Client: An arginine stands out in one loop of this target, just ahead of a glycine and a tryptophan. The protein is a putative bacterial pterin-4-alpha-carbinolamine dehydratase.

Its sequence is: MSNLSDKKCIPCHDKSIRPLSSDKVSELLTEVRGWSIVPGGQKIEKQWIVKDFVTAVKFLNEITDVAEEEGHHPDILIENFNHVKVMFYTHNVGGLTENDFIMAAKVDKLFLWNR

The starting minibinder, 94 residues long, is: SEKAQEILEEFDEEAQEVLEEEDDQDIAYFQIQQLILEAAQEAYREAKSDEQRQRIKELRDEFLDRTVEFLDLSEEEKEEFLRNIRDRLEAIIN

Backbone model:
């Protein structure tokens, strides 16, 4: 019913933000298709292959708008001209929070639904 | 197994929407490729038997057949599409 992409991120300075348990991470990972845990367990990542460099930059700019709106920002890499990699983690807690999965879901929606 | 099949059927519906809504075939090609790989990755994560894994491979082939029909791919484009899917799936499974 309500999915992650409809939720709002909690500000990163909020003292109530805590790292997720590994069980909760596993649960949330099933809700964001194609995302993987980076070795070390503190980040999630996904990669897309797009048509060309212009499309990759356009996708990056769309992600920028969402990240600024939510106040939670990714690491983004464009490599091999048309490969886009996005990583999320919550720096202040040194691990993963629900915000990382909320952002992952919003990014997924941009790739398909913003057409 | 039922959940894995539901995952792939959901991606099938999303792929049909892309094919119906996206006018630029080059863009649709990459969107469909991404959907197939996402569905396969999740289904492999959920698979518990060789029968389930074989079913996932059959659905992948079904998506490829639809993509070939909709996108009017050349023989070279068909081979590239197959290589990309196979190579990326092997990287996920390894």

Consultant: Every structure and binding effect we discuss comes from computation rather than measurement. Each design is compared with the baseline, the best so far. Initially that is your starting sequence, which has no reliable placement on the target.

Client: What if the binder takes I to R at position 27, Q to E at 31, Q to K at 41 and E to S at 42?

Consultant: It ranks worse. All four lie in helix 2, but neither version docks convincingly, so contacts cannot explain why.

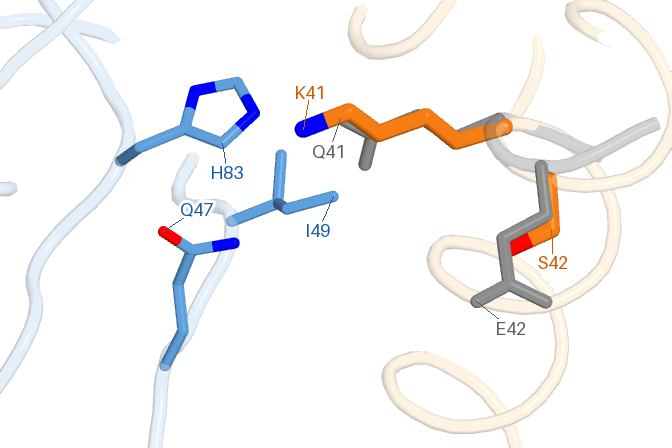
Q to K at position 41 and E to S at 42, with old side chains gray, new ones orange, and target Q47, I49 and H83 blue. In every panel, a dashed line is a polar contact in that particular model; the text goes by what most predictions agree on, which may be fewer bonds.

Client: And F to H at position 11, D to P at 26, E to N at 38 and Q to T at 41?

Consultant: The predicted effect is negative. These mutations in helices 1 and 2 leave the binding mode unresolved.

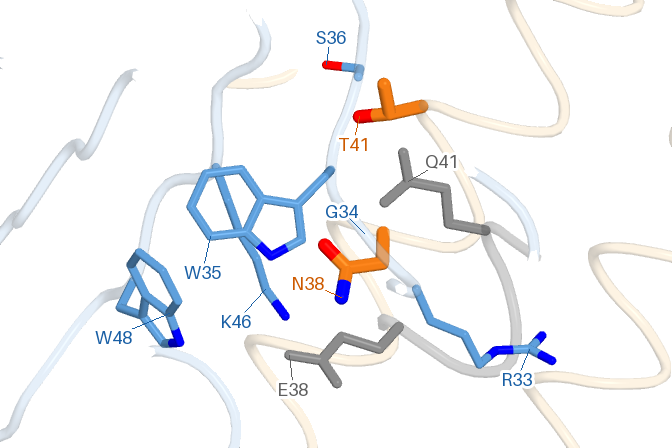
E to N at position 38 and Q to T at 41, with target R33, G34 and K46.

Client: Y to A at position 29, Q to M at 31 and T to S at 67?

Consultant: That design, altered in helices 2 and 3, underperforms in silico, again without trustworthy contacts.

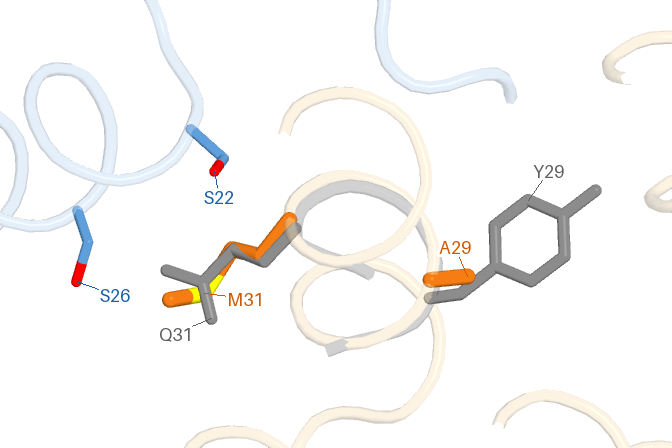
Q to M at position 31 and Y to A at 29, with target S22 and S26.

Client: How about I to L at position 27 with T to S at 67?

Consultant: The pair ranks worse. Both mutations are conservative, and the placement stays uncertain.

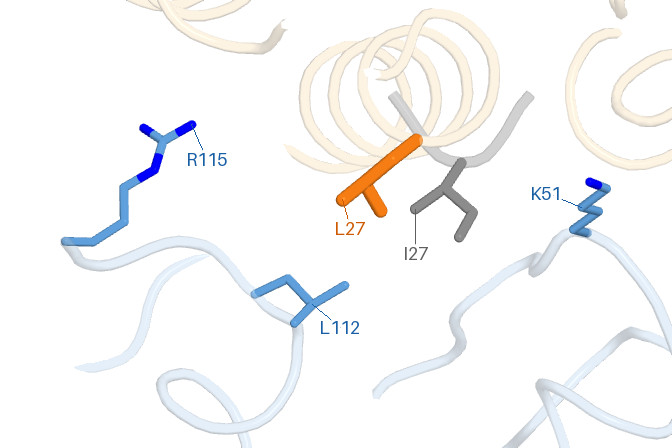
I to L at position 27, with target K51, L112 and R115.

Client: F to Y at position 11, Q to L at 34, E to I at 38 and Q to G at 41?

Consultant: Together they are predicted to be harmful. Making helix 2 less polar this way yields no dependable interface.

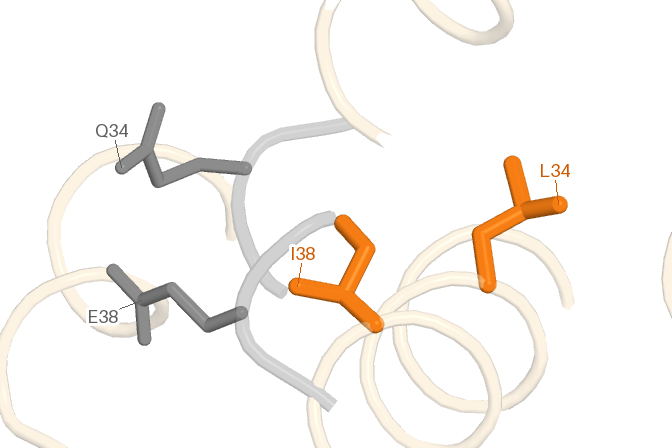
Q to L at position 34 and E to I at 38.

Client: Q to E at position 31 and Q to N at 34?

Consultant: This ranks worse. Helix 2 gains a charge and a shorter amide, with no settled geometry to interpret.

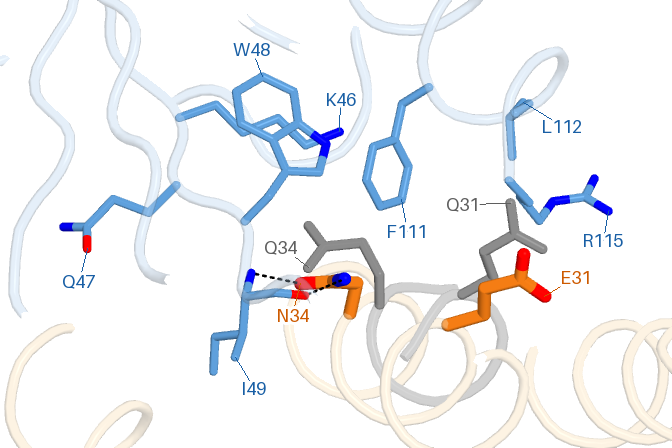
Q to N at position 34 and Q to E at 31, with target Q47, W48, I49 and F111.

Client: What about I to Y at position 7, F to Q at 30, Q to M at 34 and E to D at 42?

Consultant: The combination underperforms in silico. Its docking is unclear, and no single mutation can be blamed.

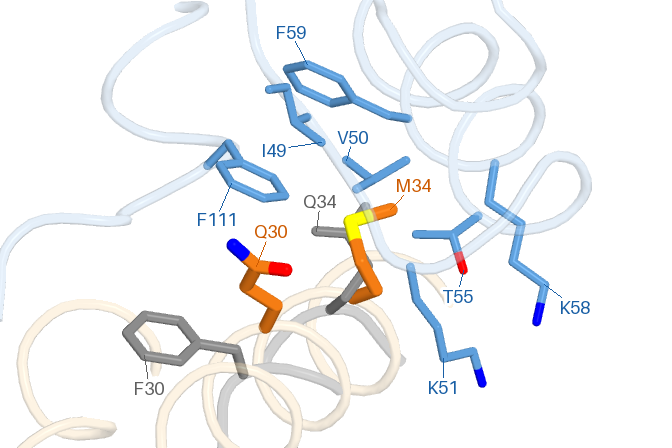
Q to M at position 34 and F to Q at 30, with target I49, V50 and K51.

Client: I to Y at position 7, D to L at 24, Q to A at 33 and L to P at 35?

Consultant: The predicted effect is negative. Proline may disrupt helix 2, though no reliable contacts support an explanation. The starting sequence remains the baseline.

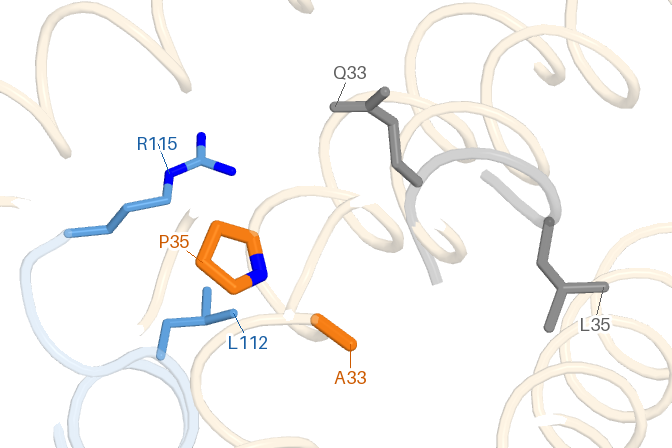
L to P at position 35 and Q to A at 33, with target L112 and R115.

Client: Q to V at position 41 and E to D at 42?

Consultant: This ranks better and becomes the baseline. Helix 2 now has a defined place beside the arginine's loop. Binder V41 rests against target G34, while D42 lies against target R33 and hydrogen-bonds to the G34 backbone. Glycine leaves its backbone accessible, so shorter side chains may allow a close approach, although neither mutation is isolated here.

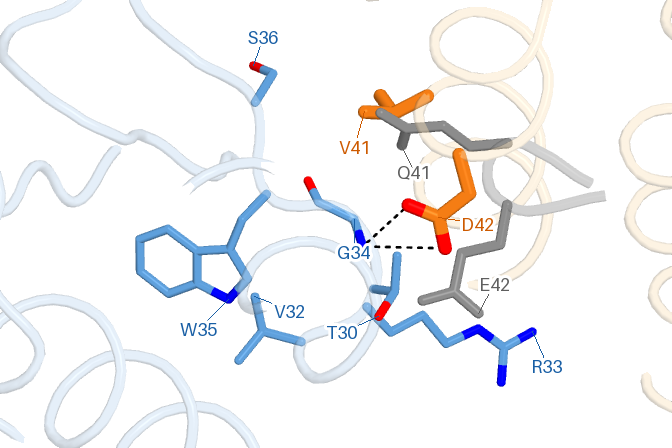
Q to V at position 41 and E to D at 42, with target R33, G34 and W35.

Client: F to M at position 30, Q to A at 31, Q to E at 34 and D to E at 42?

Consultant: It ranks far worse, and the defined placement disappears. In the baseline, binder F30 covers target I49, V50 and K51, and Q31 grazes W113 and N114. Binder Q34 sits against target W48 and F111 and hydrogen-bonds to the strand backbone at Q47 and I49. Glutamate lacks glutamine's hydrogen-bond donor, which may matter, as may the extra length at 42.

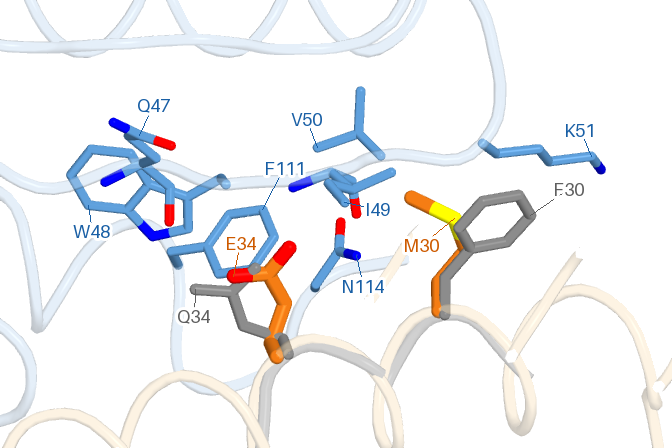
Q to E at position 34 and F to M at 30, with target Q47, W48, I49 and K51.

Client: E to R at position 14, Q to M at 34 and R to A at 88?

Consultant: These are predicted to be very harmful, leaving no credible docking. Binder E14, in helix 1, forms a salt bridge with target R33 in the baseline, where arginine would probably be repelled. Methionine cannot replace Q34's backbone bonds, and alanine removes the helix 4 side chain that meets target Q47, I49 and H83. Any of these could contribute.

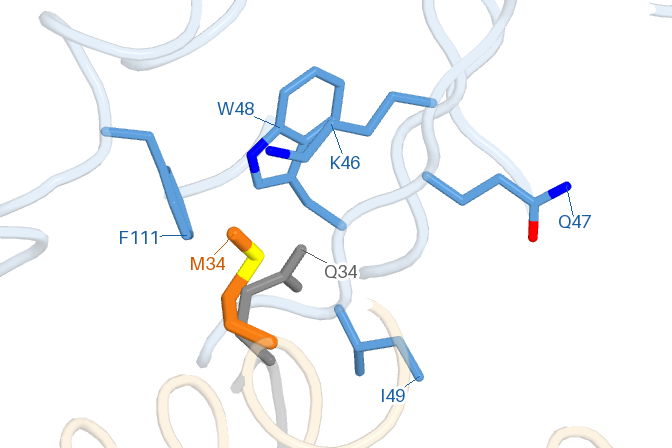
Q to M at position 34, with target Q47, W48, I49 and F111.

Client: F to Y at position 11, D to E at 26 and I to L at 27?

Consultant: This outperforms the baseline in silico, and all three carry forward. None of the old residues makes a consistent contact. Now binder Y11 leans on target R33 and hydrogen-bonds to it, presumably through the added hydroxyl. Binder E26 and L27 just reach target K51 and R115, respectively, while binder R88 loses contact with H83. The credit belongs to the set.

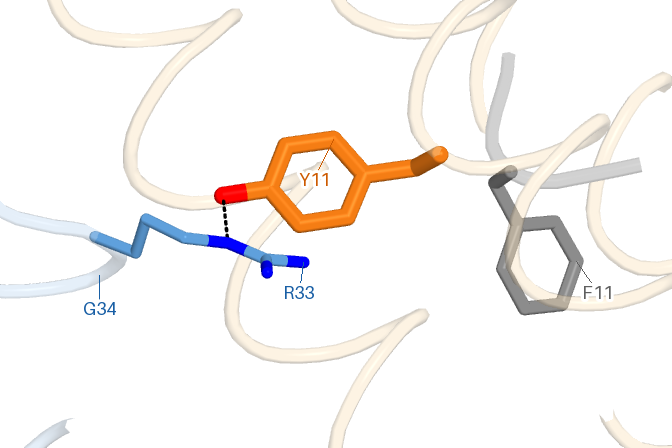
F to Y at position 11, with target R33 and G34.

Client: F to Y at position 30 with T to S at 67?

Consultant: The pair is predicted to be harmless, ranking about the same, so the baseline stays. Either ring covers target I49, V50 and K51, and position 67 makes no lasting contact. Binder Y11 loses its hydrogen bond to R33, suggesting that bond is dispensable.

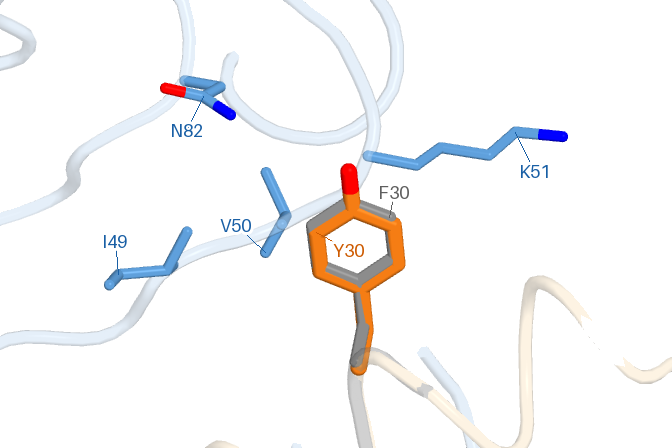
F to Y at position 30, with target I49, V50 and K51.

Client: E to K at position 14, Q to T at 31 and V to Y at 41?

Consultant: The predicted effect is strongly negative, and the binding mode becomes uncertain. Lysine reverses the charge facing target R33, threonine may not reach target W113 as Q31 does, and tyrosine may crowd target G34. Their effects cannot be separated.

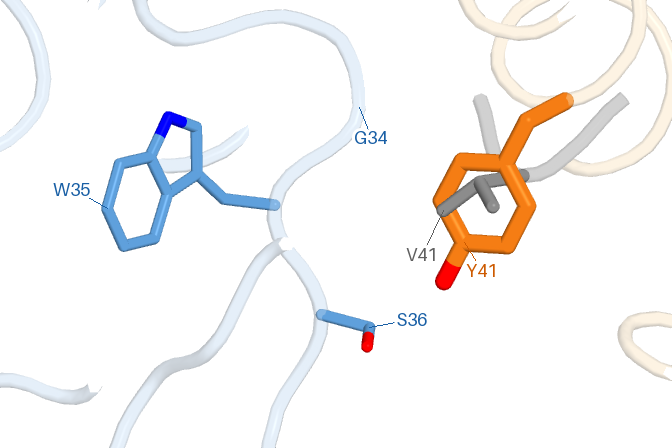
V to Y at position 41, with target G34, W35 and S36.

Client: Y to F at position 11, D to E at 42 and R to Q at 45?

Consultant: That ranks far worse, with no reliable placement. In the baseline, binder R45 lies against target L29 and hydrogen-bonds to the backbones of L29 and W35. Glutamine may fall short of them, while glutamate may be too long for D42's bond to G34. An earlier baseline docks with F11, so I suspect those two mutations more.

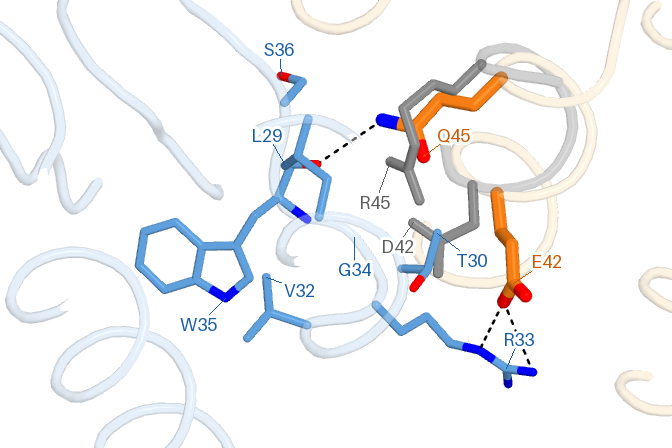
D to E at position 42 and R to Q at 45, with target L29, R33, G34 and W35.

Client: E to K at position 14 and E to A at 38?

Consultant: This underperforms badly in silico and loses its defined docking. Binder E38 forms salt bridges with target R33 and K46 in the baseline, and E14 also pairs with R33. Removing both acids while adding a lysine probably spoils the match to this positive patch.

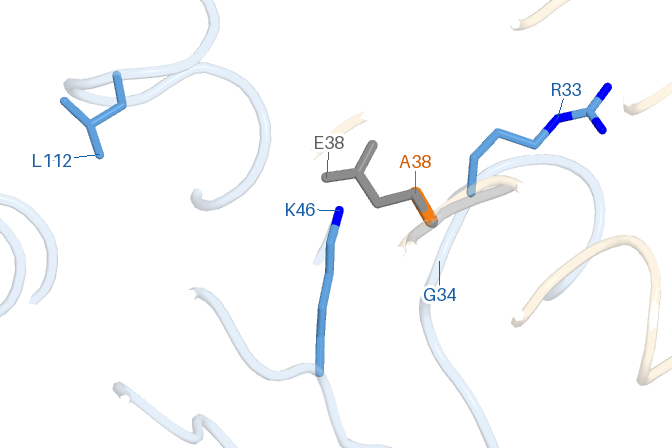
E to A at position 38, with target R33, G34 and K46.

Client: E to D at position 14, Q to V at 33 and D to T at 42?

Consultant: It ranks far worse, though it still docks. Binder D14 keeps the bridge to target R33, but V33 only skims target I49, where Q33 makes fuller contact, and T42 lacks the backbone bond to G34. Binder R88 trades packing against Q47 for bonds to target E79 and H83, and binder I85 meets I49. Those gains apparently do not compensate.

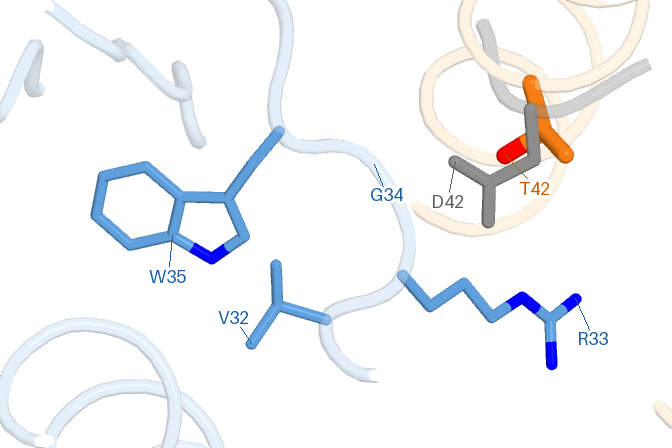
D to T at position 42, with target R33, G34 and W35.

Client: L to K at position 19, F to Y at 30, Q to M at 31 and T to S at 67?

Consultant: This ranks far better, and all four are kept. Binder Y30 covers the same residues as F30, M31 takes over Q31's contact with target W113, and positions 19 and 67 still lack regular contacts. Y11 again loses its hydrogen bond.

Since the mutations at 30 and 67 are neutral as a pair, the gain seems to need K19, M31 or both. Flexible, nonpolar methionine may suit a tryptophan ring better than glutamine, but the contacts do not settle it. M31 also appears in an earlier, poorly placed design that ranks worse, so context may matter.

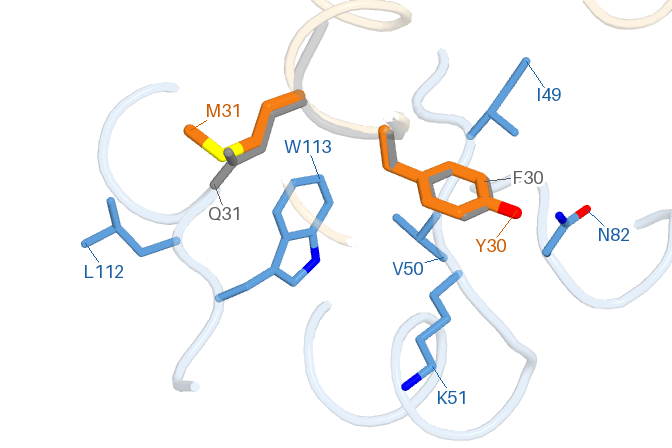
F to Y at position 30 and Q to M at 31, with target I49, V50, K51 and W113.

Client: Which design is best overall?

Consultant: That one, which ranks far better than the start and has a confidently predicted interface. It carries Y11, K19, E26, L27, Y30, M31, V41, D42 and S67.

Its sequence is: SEKAQEILEEYDEEAQEVKEEEDDQELAYYMIQQLILEAAVDAYREAKSDEQRQRIKELRDEFLDRSVEFLDLSEEEKEEFLRNIRDRLEAIIN

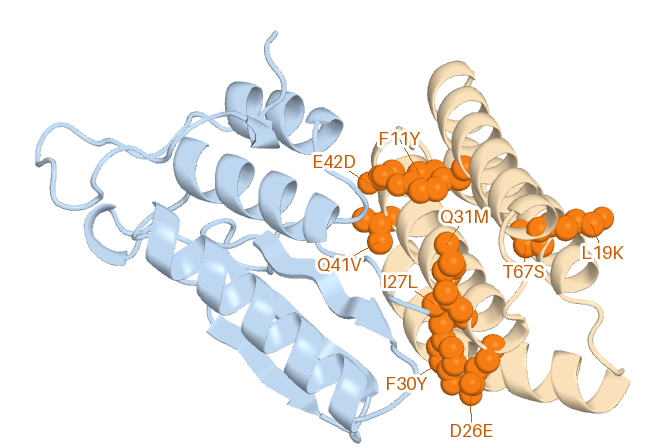
The final complex, with the target pale blue, the binder pale orange and side chains that differ from the start as orange spheres.

Client: So what does this target want from a binder?

Consultant: The predictions favor helix 2 lying along the target's R33 loop and the strand around I49, with acids facing the positive residues. Binder E14 and E38 pair with target R33, E38 also with K46, E26 with K51, and loop residue E22 with R115.

They also favor backbone hydrogen bonds, from glutamine at 34 to target Q47 and I49, aspartate at 42 to G34, and arginine at 45 to W35. For packing, they favor an aromatic ring at 30, joining binder Q33 and L37 around target I49, plus tyrosine at 11 against R33, compact valine at 41 over G34, and probably methionine at 31 against W113.

They disfavor designs with positive charge at 14, a replacement for Q34, E38 or R45, a bulky ring at 41, or glutamate or threonine at 42. Those mutations all come in combinations, so each individual warning remains an inference.